The nanobody in this study covered a mixed surface on a DUF6894 domain-containing protein from Bradyrhizobium. A helix ran along one side of the site, carrying both charged and nonpolar side chains. Beside it lay hydrophobic residues from the strands, bordered by an acidic loop.

Target sequence: MARFYFDFHDANGILRDDAGEELPSATIARKEALKTVGLAVKDLTYRHAEGRVVIEVRDGDGPVLRVLAVVETTSLKE

Starting nanobody: QVQLQESGGGLVQPGGSLRLSCAASGTTLSYFGVGWYRQAPGKERELVASIILNAYISYAESVEGRFTISRDNVKNTLYLQMNSLKPEDTAMYYCRDDFTGSWGQGTQVTVSS

Residues are numbered sequentially along each chain, not by an antibody scheme. All structures and binding changes described here were computed, and none was measured in an experiment.

At the start, the binder's CDR1 lay against target D17, G20, E21 and F6. CDR2 reached from the strand residues F6, F8 and I55 to T36, L39 and D43 on the helix, and CDR3 met the helix around E32, K35 and L39. Each round made one or two replacements in the template, meaning the best design up to that point, and was compared with it.

## Round 1: G33Q/L53V

With G33Q in CDR1 and L53V in CDR2, computed binding went down. Binder G33 had only grazed target L39, while L53 had nestled among target F6, F8, T36 and I55. The variant could not be placed reliably, so its contacts were unknown. Glutamine may have crowded the helix, or valine may have been too short for the hydrophobic patch. The starting design remained the template.

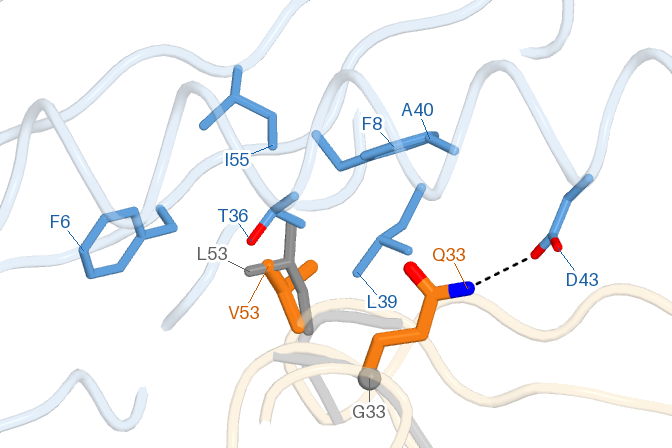
G33Q/L53V is shown near target F6, F8, T36, L39 and I55, with old side chains gray, new ones orange and target residues blue. Only one of the repeated predictions is pictured each time, with dashes for its possible hydrogen bonds; only those that persist from model to model count as bonds in the text.

## Round 2: T100R

The CDR3 replacement T100R left computed binding essentially unchanged. Neither threonine nor arginine made a lasting contact with the target. A positive charge might seem attractive against an acidic protein, but this one apparently found no partner, and it was not kept.

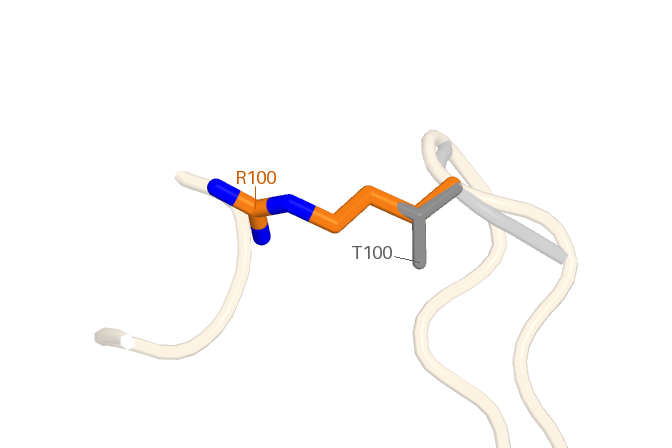
The T100R site is shown, with no target residue near enough to be drawn.

## Round 3: F32L/I52W

Combining F32L with I52W sent computed binding sharply down. Binder F32 had rested against target F6, E21 and E32, and binder I52 against target L39 and A40. No dependable pose emerged for the variant. Losing an aromatic ring at one site and adding a bulky one at the other could each have spoiled the fit. Both were discarded.

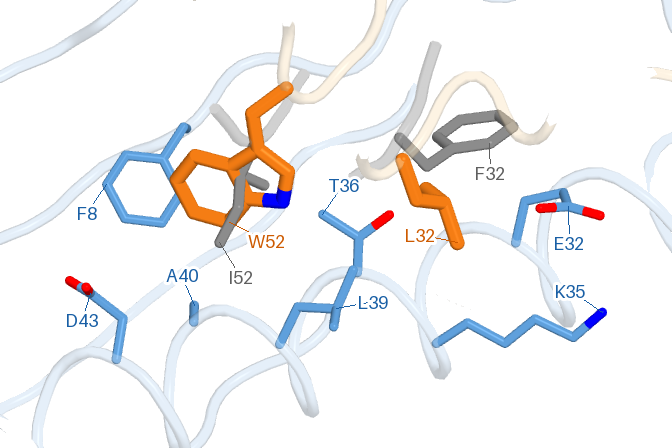
F32L/I52W is shown with target F8, E32, K35, T36, L39 and A40.

## Round 4: S50R/F99N

S50R in CDR2 and F99N in CDR3 together drove computed binding up by a large margin. Binder S50 had made a hydrogen bond to target D43, whereas R50 lay against that aspartate and formed a salt bridge with it. Binder F99 had leaned on target E32 and K35. N99 kept its backbone hydrogen bond to K35 and added a further hydrogen bond to that lysine.

Both replacements seemed to suit the charged side of the helix, although this round could not divide the credit. Elsewhere, binder F32 reached target L23 and framework E46 bonded to target Y46, while binder A55 left target L15. This design became the template.

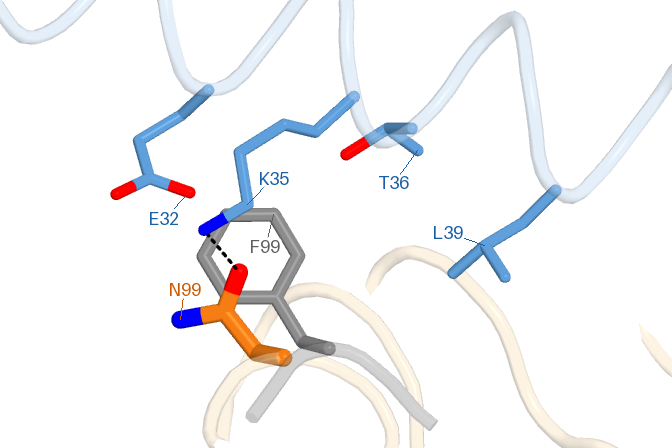
F99N is shown beside target E32, K35, T36 and L39.

## Round 5: Y31R/Y56H

Computed binding went up with Y31R in CDR1 and Y56H in CDR2. Binder Y31 had hydrogen-bonded to target D17 and the G20 backbone. R31 preserved the backbone bond and formed salt bridges with target D17 and E21. At binder position 56, tyrosine had touched target F8 and L15, while histidine stayed against F8 and hydrogen-bonded to D10. Binder N99 also traded its added bond to target K35 for one to E32. Both replacements entered the template, with their separate effects unresolved.

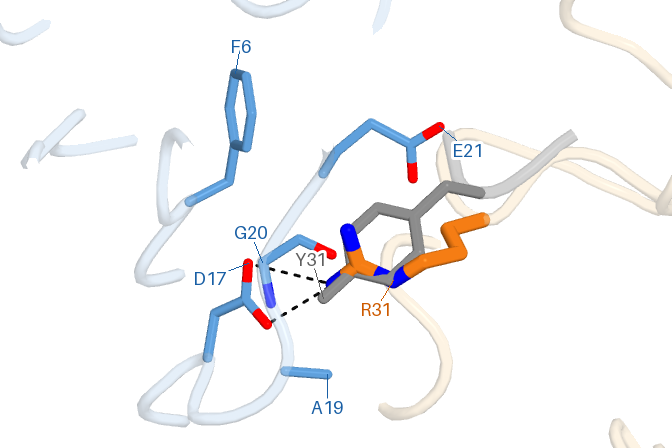
Y31R is shown with target F6, D17, A19, G20 and E21.

## Round 6: R31Y

R31Y restored the original tyrosine, and computed binding went up. The salt bridges gave way to a hydrogen bond with target D17 and close contact with E21, while the contacts with G20 persisted. Binder F32 regained target L23, and I52 reached target F8 and T36, though H56 lost its bond to target D10. A ring that both covers the loop and donates a hydrogen bond appeared to be worth more than exposed charge pairs.

This design became the template. It differed from the round 4 design only by Y56H, so the histidine accounted for the predicted gain across these two rounds.

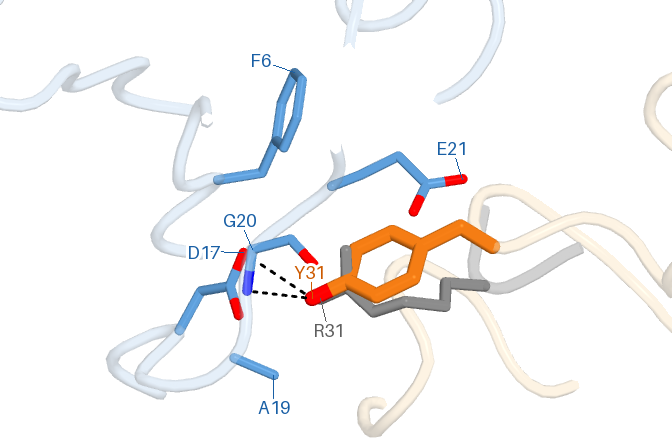
R31Y is shown with target F6, D17, A19, G20 and E21.

## Round 7: L53T

On its own, L53T brought computed binding steeply down. Leucine had fitted against target F6, F8, T36 and I55, but threonine only skimmed them. The disturbance spread to binder Y31, which lost its hydrogen bonds to the target loop, and to R50, which came near the like charge of target K42. A short, polar side chain probably could not fill this hydrophobic patch. The template kept L53.

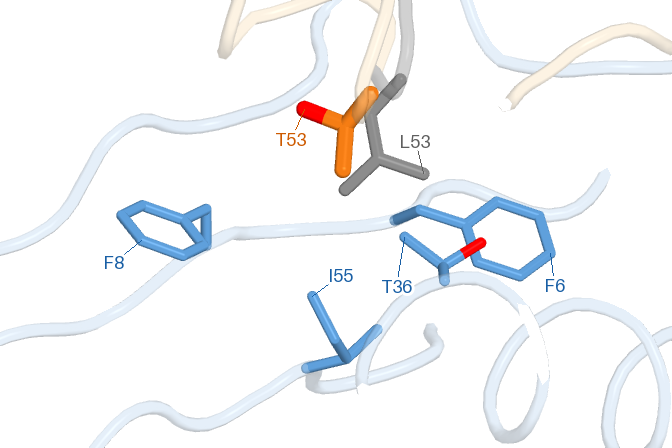
L53T is shown among target F6, F8, T36 and I55.

## Round 8: G33Y

A large drop in computed binding followed G33Y. Where glycine had hardly met target L39, tyrosine pressed against it and hydrogen-bonded to target D43. However, binder R50 lost L39, F32 lost target E21, and E46 lost its bond to target Y46. The new ring probably made its contacts by displacing its neighbours, so the space beside glycine was less free than it looked. G33 stayed.

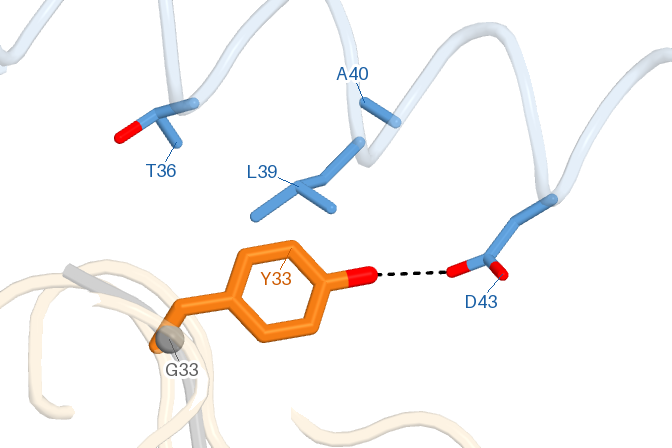
G33Y is shown with target T36, L39, A40 and D43.

## Round 9: G33Y/L53I

When G33Y was paired with L53I, computed binding went far down. Binder Y33 touched target T36, L39 and D43, with hydrogen bonds to D43 and the backbone of L39 and A40. I53 retained leucine's contacts with target F6, F8 and T36 but exchanged I55 for D17. Binder F32 slipped off target E21 and L23. G33Y had been costly alone, so the role of isoleucine was unclear, and neither was adopted.

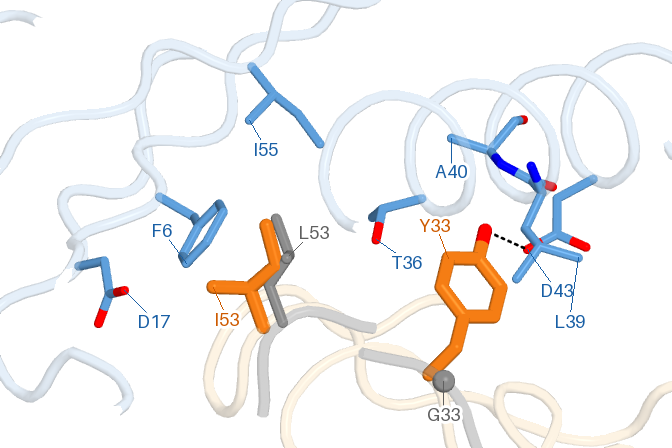
G33Y/L53I is shown with target F6, D17, T36, L39, D43 and I55.

## Round 10: Y31A/I52K

The pair Y31A/I52K pushed computed binding down heavily. The model found no convincing arrangement for the complex. Alanine lacked the ring and hydroxyl that binder Y31 had presented to the target loop, and lysine put a charge where I52 had met target F8, T36 and L39. Either could explain the loss, and the template stood.

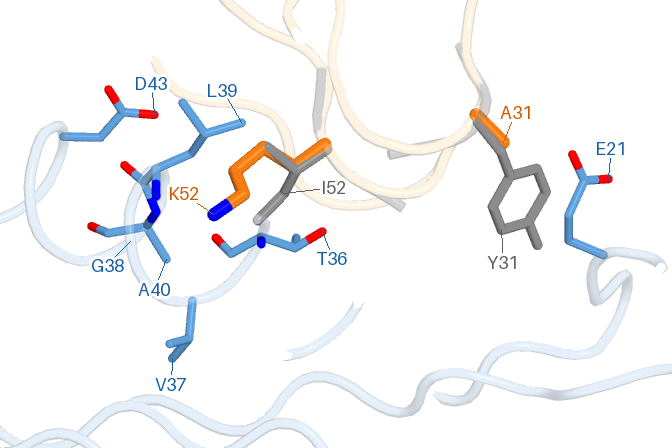
Y31A/I52K, laid onto the earlier design's pose, is shown near target E21, T36, L39, A40 and D43.

## Round 11: F32Y/Y59H

Computed binding went down substantially for F32Y/Y59H. In the template, binder F32 sat among target F6, E21, L23 and E32, and the Y59 backbone bonded to target R47. The variant's pose was too uncertain to interpret. An extra hydroxyl might not have fitted at position 32, but the histidine could also have been responsible. Neither was retained.

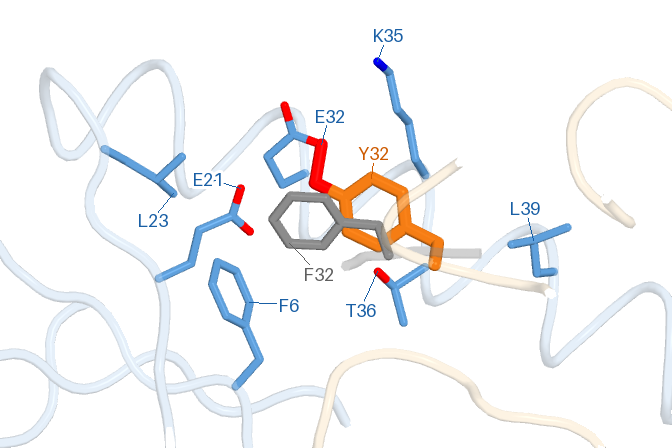
F32Y is shown with target F6, E21, L23, E32, K35 and T36.

## Round 12: G33Y/N99H

G33Y together with N99H took computed binding a long way down. This time binder Y33 lay along target K35, T36 and L39 and hydrogen-bonded to K35. H99 kept asparagine's bond to target E32 but not its backbone bond to K35. Binder R50 lost close contact with target L39 and D43, consistent with crowding by the tyrosine. The effect of N99H could not be separated, and the template was unchanged.

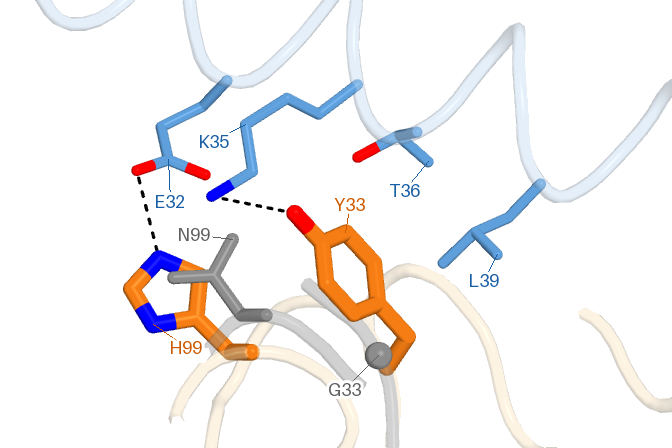
G33Y/N99H is shown beside target E32, K35, T36 and L39.

## Round 13: L53I

With L53I alone, computed binding went down sharply. Isoleucine still touched target F6, T36 and I55, but it lost F8 and met the acidic D17. The two side chains are equal in size and similarly hydrophobic, so shape was the likely difference. Isoleucine branches next to the backbone, as do the valine and threonine tried here earlier, whereas leucine branches farther out. Leucine was kept.

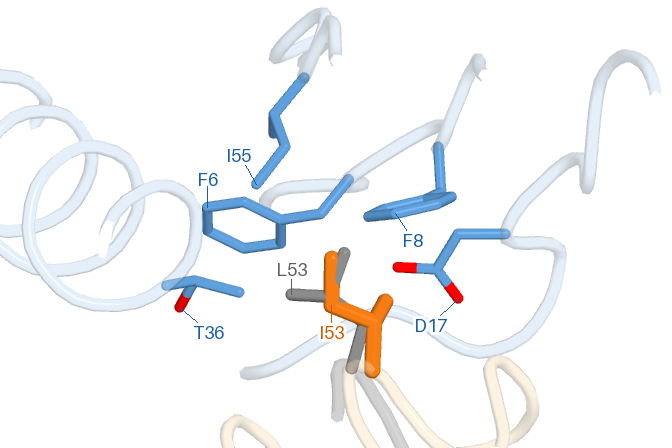
L53I is shown among target F6, F8, D17, T36 and I55.

## Round 14: R50S

Reversing an earlier replacement with R50S moved computed binding down. Serine hydrogen-bonded to target D43 but lacked arginine's salt bridge and its contact with target L39. Binder I52 also lost target F8 and T36, and new contacts from framework Y37 and L47 did not compensate. This isolated a benefit of R50, probably from its combination of charge and reach, and it remained in the template.

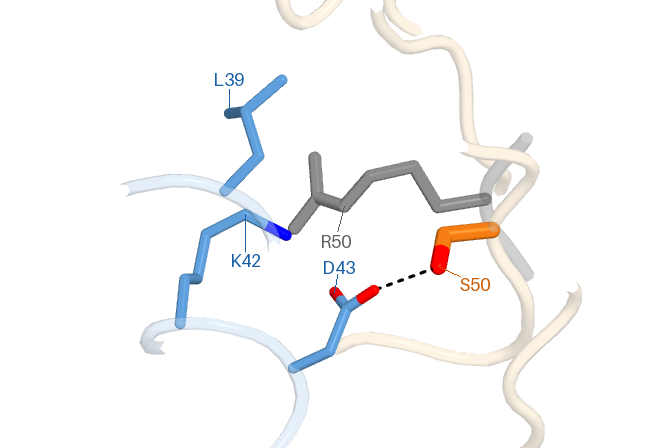
R50S is shown with target L39, K42 and D43.

## Round 15: Y59L/N99H

Y59L/N99H sent computed binding down by a wide margin. Binder L59 preserved the backbone hydrogen bond to target R47. H99 still bonded to target E32 and rested against E32 and K35, but it lacked asparagine's backbone bond to K35, as in round 12. That loss may have mattered, though leucine could have contributed too. Both replacements were set aside.

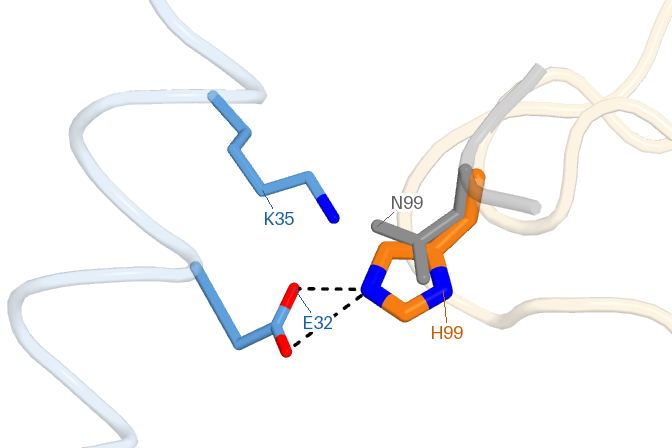
N99H is shown beside target E32 and K35.

## Round 16: Y59F

Y59F removed a single hydroxyl, and computed binding went down. The backbone bond to target R47 survived. Binder H56 and S58 gained hydrogen bonds to target D10 and D43, respectively, while I52 lost target F8 and T36. The contacts at position 59 did not explain the result, although tyrosine may have helped position CDR2. It stayed in the template.

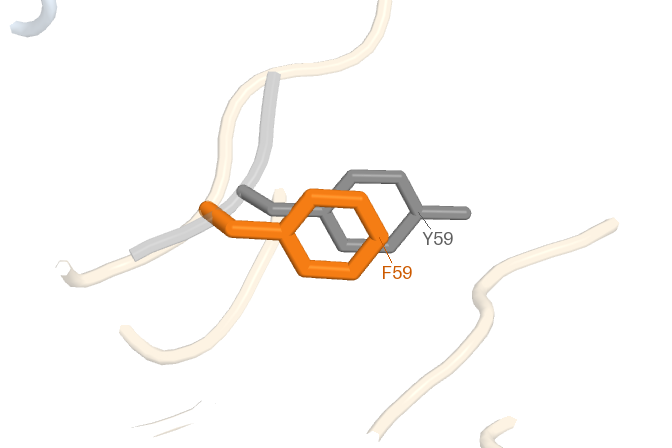
The Y59F site is shown, with no target residue within drawing range.

## Round 17: F32D

Under F32D, computed binding went far down. No trustworthy pose was obtained. Binder F32 had contacted the nonpolar F6 and L23 of the target along with its acidic E21 and E32. Aspartate presumably gave up the ring's snug fit and brought a negative charge close to those glutamates. The template retained phenylalanine.

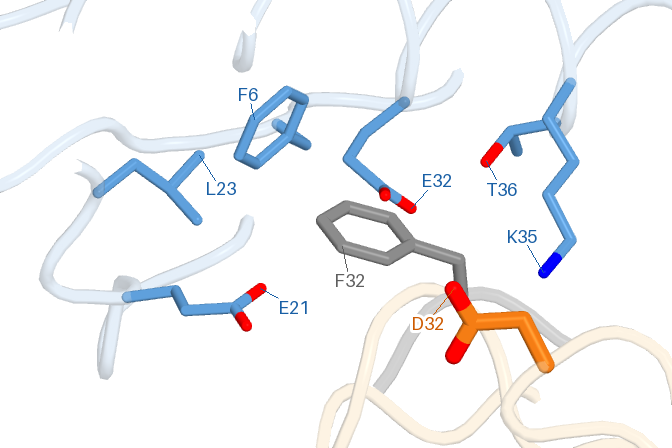
F32D is shown with target F6, E21, L23, E32, K35 and T36.

## Round 18: Y31V

Computed binding went steeply down with Y31V. Valine touched only target E21, losing tyrosine's hydrogen bonds to D17 and the G20 backbone. Binder F32 and I52 lost contacts as well. Tyrosine and arginine had both reached the loop and donated hydrogen bonds, which a short nonpolar side chain apparently could not make up for. Y31 was kept.

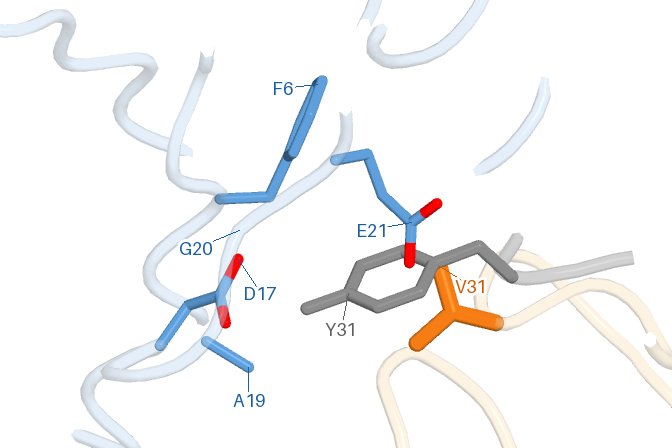
Y31V is shown with target F6, D17, A19, G20 and E21.

## Round 19: G33D/I52L

For G33D/I52L, computed binding went down greatly. The complex had no well-defined pose to compare with the template, where binder G33 brushed target L39 and I52 met target F8, T36 and L39. Aspartate added bulk and charge near the helix, and leucine altered the branching at position 52. The cause could not be assigned, and neither was carried forward.

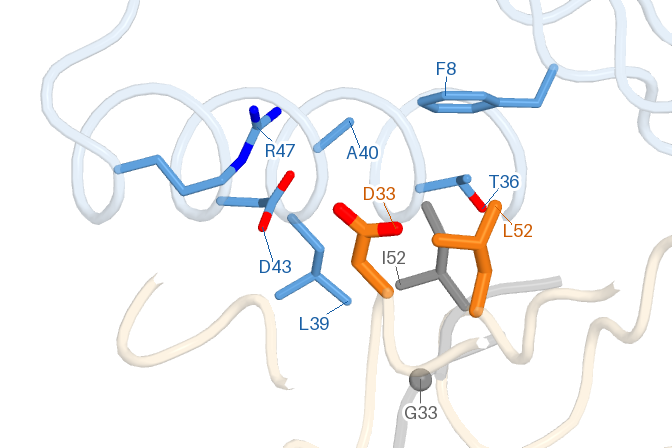
G33D/I52L is shown with target F8, T36, L39, A40, D43 and R47.

## The resulting design

The best design was the template from round 6, carrying S50R/Y56H/F99N. Its computed binding was far above that of the starting nanobody, and its interface was predicted with confidence.

Final sequence: QVQLQESGGGLVQPGGSLRLSCAASGTTLSYFGVGWYRQAPGKERELVARIILNAHISYAESVEGRFTISRDNVKNTLYLQMNSLKPEDTAMYYCRDDNTGSWGQGTQVTVSS

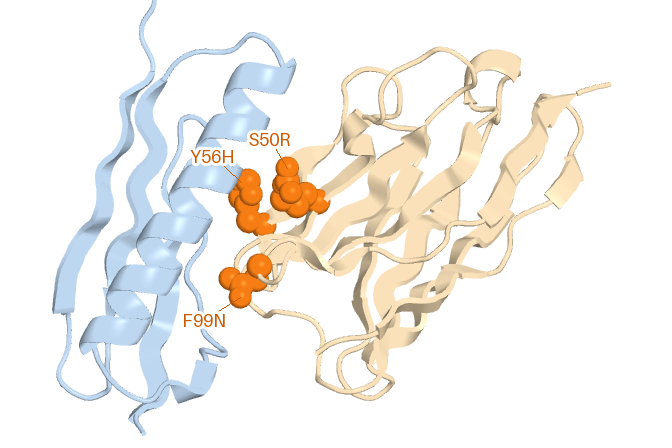
The whole final complex is shown with the target pale blue, the binder pale orange and the side chains that differ from the start as orange spheres.

## What this target wants from a binder

The predictions favored a closely fitted hydrophobic centre. This meant binder L53 against target F6, F8, T36 and I55, and binder F32 against target F6, E21, L23 and E32. Binder I52 adjoined them at target F8, T36 and L39, though it was never replaced alone. Position 33 did best as glycine, probably because it left room for its neighbours.

Around that centre, the predictions favored polar groups with suitable reach. Binder Y31 bonded to target D17 and G20, R50 paired with target D43, and H56 lay against target F8 and L15. Binder N99 bonded to target E32 and K35, although its individual contribution was not isolated. Near target R47, which also met framework E61 and E64, tyrosine was preferred at binder position 59.

The modelled results argued against branching next to the backbone at binder position 53, bulk at 33, negative charge at 32 and short nonpolar residues at 31. Added salt bridges or hydrogen bonds did not guarantee better predicted binding, especially when neighbouring residues lost their contacts.